Q: The target is a HEPN domain-containing protein from Cupriavidus, with this sequence: MSVGALEILRCATVIAEAAHGEANFRSAISRSYYAAYHAAHAWHRALPVPGRANGRGDRHETLVSQLYHPGIRCGHPLYGRSIALARMLNRGRVLRLQADYRIGGEIDRAQMRRALANNARIVIRCQEQLDDMGDAMPDALAT

The starting binder is an antibody Fv: VH: QITLKESGPTLVKPTQTLTLTCTFSGFSLSTDGVVLSWIRQPPGKALEWLASIDDDDDKYYNPSLKSRLTVTKDTSKNQVVLTMTNMDPVDTATYYCARLYRIEEAYWGQGTLVTVSS VL: DIQMTQSPSSLSTSVGDRVTITCRASQDVGYLLAWYQQKPGKAPKLLIYDASKLASGVASRFSGSGSGTDFTFTISSLQPEDVATYFCQQYNTDLLTFGQGTKLEIK

Here is the predicted structure of the unmutated complex.
């Protein structure tokens, strides 16, 4: 059984609450982003039509591109939501890259708090919207 | 019908704080994916993005001006407010409020010219 | 931090001519690029979004192409009412940036 996005986010929050140094700030950012990525990925997979990738980048950049380029119609209520998730996920991705790969840079507590708030919002929004999709009429998924 | 309108002083003295209000209708800031932006254009010059605020109350600022800018919203009045401190004559520009990022459409206010002089 | 560079800065041509304007981003912006038209004393008007999609109510003589860092805006047959300044804008990041603009005039 896999660990859900909310459980990963709680782990990141525990790290953040106990954090006293840059290594813990970086770890909290990275874990919370991982939660946000998986939540957004699951949300995107639940859409009636997948978004369009631009054909380049890693899996994170691909998901961001798909969220920015919704396959659903521009009048669909989820169209704007996909775009909002794309912006938040891309912000989280940039912060995670700094936390994982900029060893010489400085990551302070304020950056950690901003990243956690951003990534937590992604997870919560995706979970709420997936719950709403589960309560709605069945999707016309093959359309 | 979506409309946006900028309001505030048209003349400001150097060092004073500028406060501009964008009043909009036809949509709510609580709508997912809505972003309101402030953009300025000095006479005869390029557009410069200043700040944005989204439906989640996240705020984004032009890095070169960040220390001078504050953007806030009042959801009950359908308003977004820009505050810019320590005004200087080089800040003379037309200031626009715009709704961008509902990809198929963009909405701009008519703009308000703000002159900074003694 | 994504800088947008347009070329040319100004252009003078004849009615009926094909017009081409380019925009170069300092970083990959995918397809998240818009083209605007601005006439003197007016707010900008969206012409093209997502690099190539025509905005609502915009004439079909306007088009856009490209992705990543290199983008092209085209007017297939210039009309007198197309005299304006044109500029690109990226929205790949929350830190929006605009091209410096291309002033289009008729000879």
């Amino acid at each position: 059984m896999s660990v859900g996005a909310l459980e990963i986010l709680r782990c990141a929050t525990v790290i953040a609450e106990a954090a006293h140094g840059e290594a813990n700030f970086r770890s909290a950012i990275s874990r919370s982003y991982y939660a946000a990525y998986h939540a957004a990925h699951a949300w995107h997979r639940a859409l009636p039509v997948p978004g369009r990738a631009n054909g380049r980048g890693d899996r994170h950049e691909t998901l961001v591109s798909q969220l920015y380029h919704p396959g659903i119609r521009c009048g669909h209520p989820l169209y704007g939501r996909s775009i909002a998730l794309a912006r938040m996920l891309n912000r989280g991705r940039v912060l995670r890259l700094q936390a994982d790969y900029r060893i010489g840079g400085e990551i302070d507590r304020a950056q950690m708090r901003r990243a956690l708030a951003n990534n937590a919002r992604i997870v919560i929004r995706c979970q709420e919207q997936l719950d709403d999709m589960g309560d709605a009429m069945p999707d016309a998924l093959a359309t | 019908q979506i409309t946006l309108k900028e309001s505030g002083p048209t003349l400001v003295k150097p060092t004073q704080t500028l406060t501009l209000t964008c009043t909009f209708s036809g949509f709510s800031l609580s709508t997912d994916g809505v972003v309101l932006s402030w953009i300025r254009q000095p006479p005869g010059k390029a557009l410069e993005w200043l700040a944005s605020i989204d439906d989640d109350d996240d705020k984004y600022y032009n890095p070169s001006l960040k220390s001078r800018l504050t953007v806030t919203k009042d959801t009950s009045k359908n308003q977004v407010v820009l505050t810019m401190t320590n005004m200087d004559p080089v800040d003379t520009a037309t200031y626009y409020c715009a709704r961008l990022y509902r990809i198929e459409e963009a909405y701009w206010g008519q703009g308000t010219l703000v002159t900074v002089s003694s | 931090d994504i800088q947008m560079t347009q070329s040319p800065s100004s252009l003078s041509t004849s009615v009926g001519d094909r017009v081409t304007i380019t925009c170069r981003a300092s970083q990959d912006v995918g397809y998240l690029l818009a083209w605007y038209q601005q006439k003197p004393g007016k707010a900008p008007k969206l012409l093209i979004y997502d690099a190539s999609k025509l905005a609502s109510g915009v004439a079909s003589r306007f088009s856009g192409s490209g992705s990543g860092t290199d983008f092209t805006f085209t007017i297939s047959s210039l009309q007198p009412e197309d005299v304006a300044t044109y500029f690109c804008q990226q929205y790949n990041t929350d830190l929006l940036t605009f091209g410096q603009g291309t002033k289009l005039e008729i000879k």

What does the site look like?

A: It spans helices and loops and is rich in arginine, including Arg81, Arg87, Arg91, Arg121 and Arg125. The target also presents Tyr68, His69 and Ile83 there. All structures and binding outcomes here are computed, with no experiment behind them.

HC and LC mark the antibody's heavy and light chains, each numbered sequentially. Every candidate is built on the incumbent, the best design so far, and compared with it.

Q: What does HC E104I do in CDR-H3?

A: It is predicted to diminish binding. HC Glu104 rests against target Cys74, whereas with isoleucine the antibody cannot be placed reliably. Losing a negative charge may be costly beside so basic a surface.

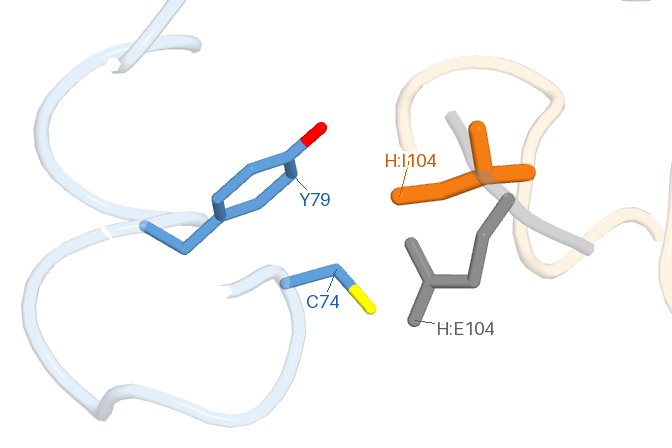
HC E104I on the incumbent's pose near target Cys74 and Tyr79, with the old side chain gray, the new one orange and target residues blue. Here and below, any dashes link polar atoms that lie close in one sampled model; only those that persist from model to model count as bonds in the text.

Q: And LC Y31L, in CDR-L1?

A: Predicted binding is about the same, so the incumbent stays. LC Tyr31 lies against target Asn54. Leucine keeps that contact and also reaches target Arg56, without evident benefit.

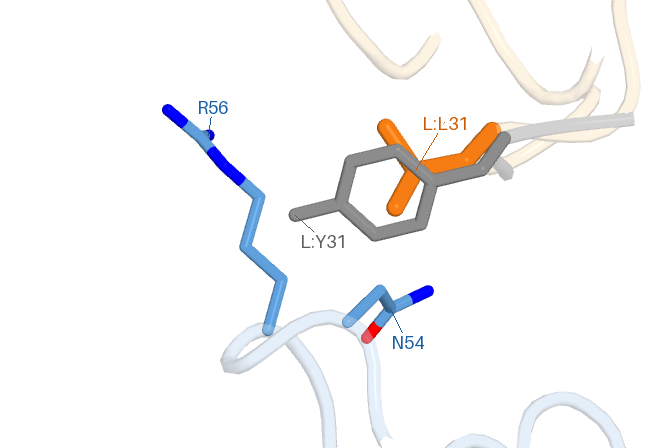
LC Y31L near target Asn54 and Arg56, with the incumbent overlaid on the new pose.

Q: How does HC V35Q fare in CDR-H1?

A: It gives a predicted loss. HC Val35 packs against target Arg87, and the glutamine candidate has no dependable pose. A longer, polar side chain may fit poorly where the compact valine sits.

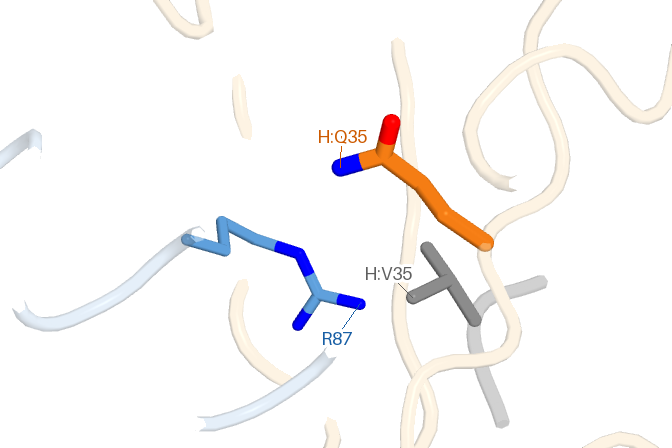
HC V35Q beside target Arg87.

Q: What about HC E104A?

A: Alanine is predicted to diminish binding. The glutamate that touches target Cys74 is cut back to a methyl group, and the placement becomes uncertain. Since small and bulky nonpolar replacements both lose, the missing carboxylate is a likelier cause than crowding.

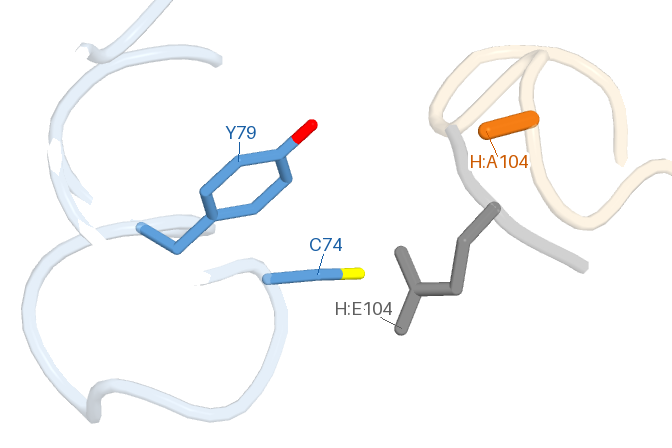
HC E104A with target Cys74 and Tyr79.

Q: What happens with LC D94L, in CDR-L3?

A: The result is a predicted loss. LC Asp94 forms salt bridges with target Arg87 and Arg91. Leucine has a similar shape but no charge to pair with them, and no convincing complex emerges.

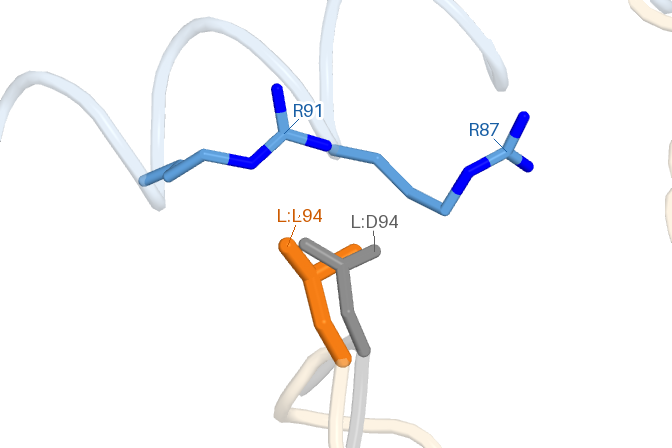
LC D94L on the incumbent's pose, beside target Arg87 and Arg91.

Q: And HC G33K, in CDR-H1?

A: This mutation is predicted to diminish binding. HC Gly33 only grazes target Gly80, Ala84 and Arg87, and with lysine the pose is unresolved. Added bulk near the helix or positive charge near the arginines could be responsible.

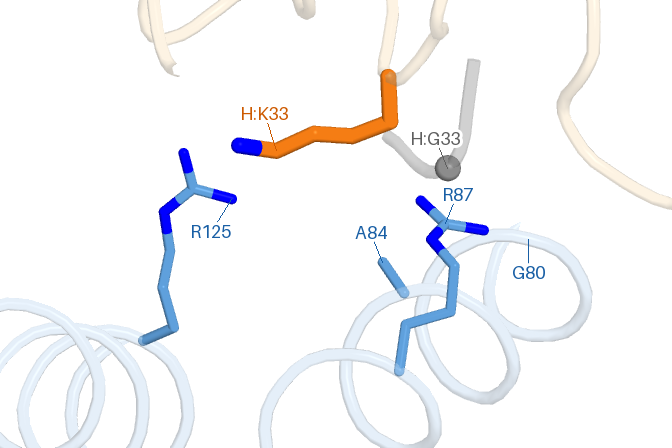
HC G33K on the incumbent's pose, among target Gly80, Ala84, Arg87 and Arg125.

Q: How does LC D94A compare with the incumbent?

A: It is a predicted loss. Alanine cannot keep the salt bridges to target Arg87 and Arg91, and the candidate lacks a reliable pose. Such a small residue is unlikely to clash, which points to the lost charge.

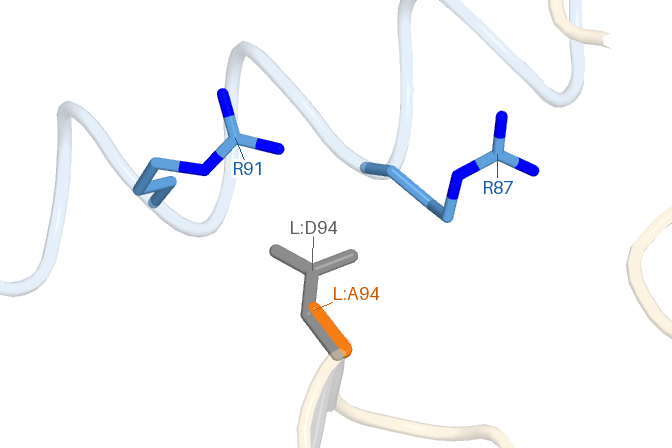
LC D94A on the incumbent's pose, with target Arg87 and Arg91.

Q: What about LC D94I?

A: Isoleucine is also predicted to diminish binding. It puts a branched hydrocarbon where aspartate pairs with target Arg87 and Arg91, leaving the placement in doubt. Hydrophobic surface seems no substitute for an acid here.

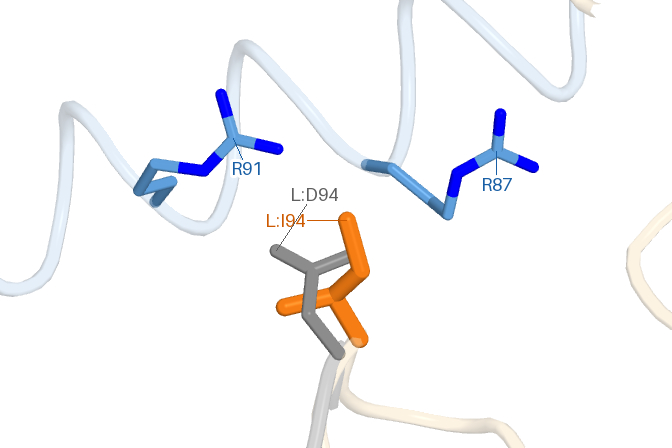
LC D94I near target Arg87 and Arg91, laid onto the incumbent's pose.

Q: What does LC N92P do in the same loop?

A: It brings a predicted loss, so the starting design remains the incumbent. LC Asn92 merely brushes target Asn90, which hardly explains why the proline candidate has no trustworthy pose. Proline may distort CDR-L3, and it also removes the side-chain amide.

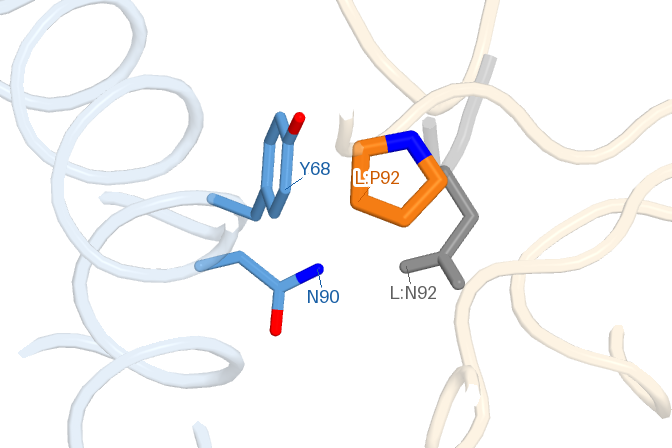
LC N92P with target Tyr68 and Asn90.

Q: And LC K53R, in CDR-L2?

A: It is predicted to boost binding and becomes the incumbent. Lysine and arginine both put a positive charge near target Arg52, but arginine also packs against that residue and target His69. Its flat guanidinium group may stack well enough to offset the repulsion.

Elsewhere, HC Ile103 gains contact with target Tyr68, LC Tyr49 meets target His69, and LC Tyr31 hydrogen-bonds to the backbone of target Glu61. Part of the gain may therefore come from the interface settling differently.

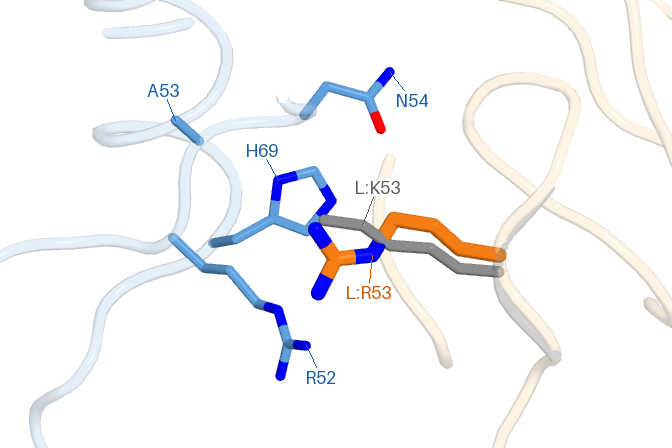
LC K53R near target Arg52, Asn54 and His69, with the previous binder overlaid on the new pose.

Q: On that background, what does LC N92D do?

A: It causes a large predicted loss. In this incumbent, LC Asn92 hydrogen-bonds to target Asn90 and Arg93, and its backbone also bonds to that asparagine. With aspartate, no credible pose is found. An acid might seem suited to a nearby arginine, but it lacks the amide's hydrogen-bond donor, which this network probably needs.

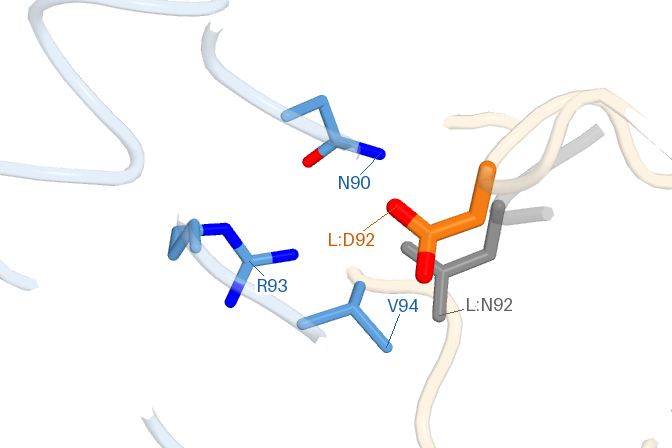
LC N92D on the incumbent's pose, beside target Asn90, Arg93 and Val94.

Q: How does HC I103P fare in CDR-H3?

A: It gives a large predicted gain and is carried forward. HC Ile103 packs against target Tyr68 and His69. Proline keeps only the tyrosine contact, and LC Asp50 also loses its packing against target His69, so the contacts do not explain the gain. Proline may hold the loop in a shape suited to the site.

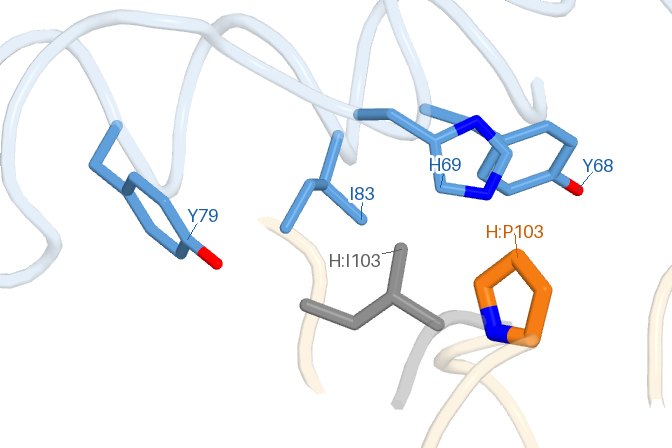
HC I103P among target Tyr68, His69, Tyr79 and Ile83.

Q: What about LC Y31F?

A: Predicted binding holds level, and tyrosine stays. LC Tyr31 touches target Asn54 and Ser65 and hydrogen-bonds to the backbone of target Glu61. Phenylalanine packs against all of these without that bond, suggesting that the hydroxyl adds little.

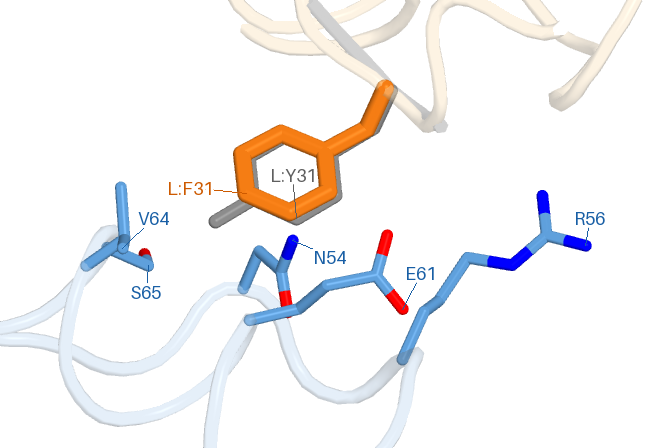
LC Y31F with target Asn54, Arg56, Glu61, Val64 and Ser65.

Q: And HC Y101G, in CDR-H3?

A: It is predicted to boost binding greatly, making this candidate the incumbent. HC Tyr101 leans on target Ile83, while glycine only skims target Tyr68 and Ile83. The new contacts arise elsewhere: HC Glu104 forms a salt bridge with target Arg52 and packs against target His69, and LC Leu32 meets target Tyr68. Removing the ring may give neighboring residues room to settle, or glycine may permit a better turn in the loop.

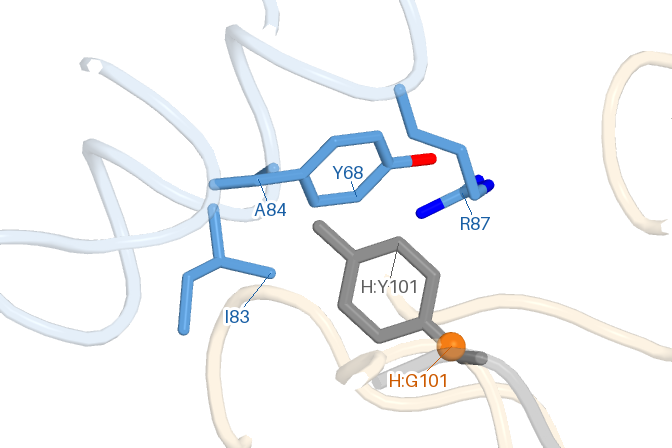
HC Y101G near target Tyr68, Ile83, Ala84 and Arg87.

Q: What does LC Y31F do in this incumbent?

A: It leaves predicted binding essentially unchanged and is not adopted. Tyrosine here contacts target Asn54, and phenylalanine adds target Ser65. Either aromatic ring appears to serve.

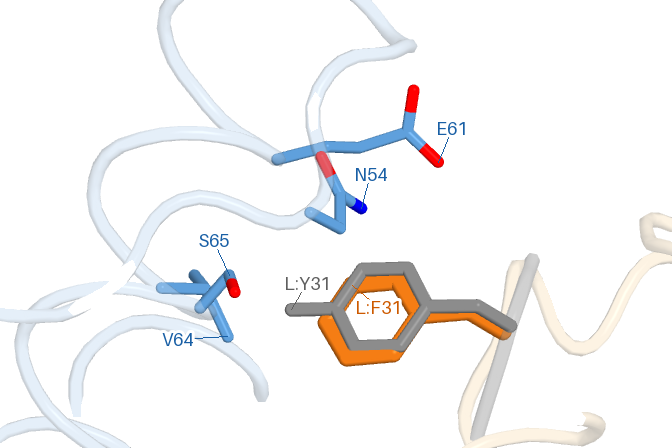
LC Y31F beside target Asn54, Glu61, Val64 and Ser65.

Q: And LC Y31L on the same background?

A: This time it is a predicted loss. Leucine again keeps target Asn54 and adds target Arg56, but LC Tyr49 loses its hydrogen bond to target Arg52, and LC Asp94 its salt bridge to target Arg87. Because the mutation is neutral in the starting design, its cost probably depends on how the rest of the interface is seated.

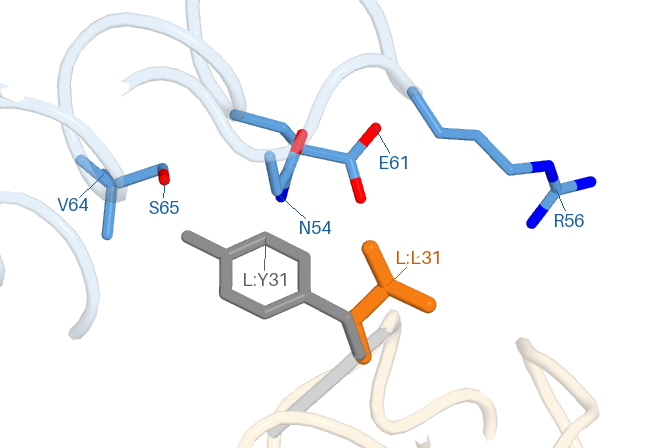
LC Y31L among target Asn54, Arg56, Glu61, Val64 and Ser65.

Q: What happens with HC P103G?

A: It is predicted to diminish binding sharply, so proline stays. HC Pro103 now sits against target Tyr68 and His69, whereas the glycine candidate cannot be positioned with confidence. Glycine removes both packing surface and backbone restraint, consistent with proline helping to shape the loop.

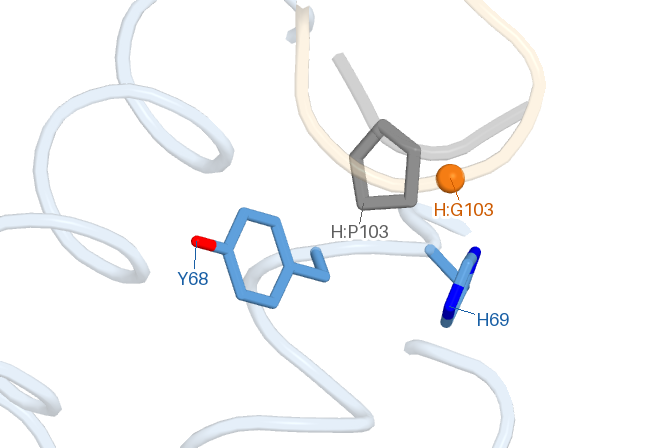
HC P103G on the incumbent's pose, next to target Tyr68 and His69.

Q: Which design is best overall?

A: The one combining HC Y101G+I103P with LC K53R, a large predicted gain over the start with a confidently modelled interface. Its sequence is: VH: QITLKESGPTLVKPTQTLTLTCTFSGFSLSTDGVVLSWIRQPPGKALEWLASIDDDDDKYYNPSLKSRLTVTKDTSKNQVVLTMTNMDPVDTATYYCARLGRPEEAYWGQGTLVTVSS VL: DIQMTQSPSSLSTSVGDRVTITCRASQDVGYLLAWYQQKPGKAPKLLIYDASRLASGVASRFSGSGSGTDFTFTISSLQPEDVATYFCQQYNTDLLTFGQGTKLEIK

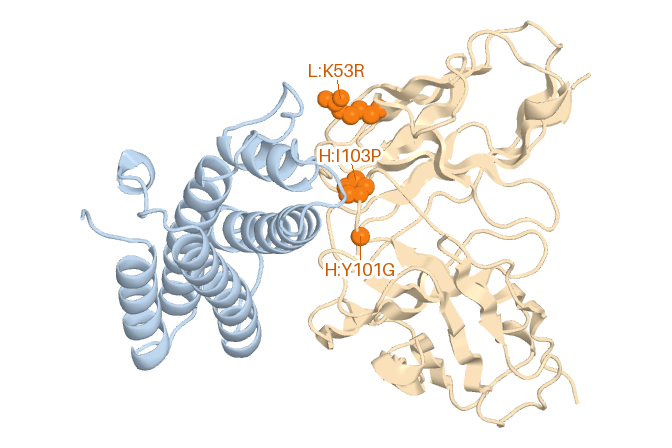
The whole final complex, with the target pale blue, the binder pale orange and side chains that differ from the start as orange spheres.

Q: What does this target want from a binder?

A: The predictions favor acids facing its arginines. HC Asp32 pairs with target Arg81, HC Asp54 and Asp55 with target Arg87, HC Asp56 with target Arg121 and Arg125, and HC Asp58 with target Arg121, though no candidate varies these. The evidence is more direct for LC Asp94, which bridges target Arg87 and Arg91, and for HC Glu104, which ends up paired with target Arg52.

Around target Arg52, Tyr68 and His69, they favor close packing and a suitable loop shape: arginine at LC 53, proline at HC 103 and glycine at HC 101, with supporting contacts from LC Leu32, Tyr49 and Asp50. They also favor an amide at LC 92, compact valine at HC 35 and, in the final interface, an aromatic ring at LC 31.

They disfavor nonpolar replacements at LC 94 or HC 104, lysine at HC 33, glutamine at HC 35, glycine at HC 103, and proline or aspartate at LC 92. Even on this basic surface, an added acid has to suit the local hydrogen bonds.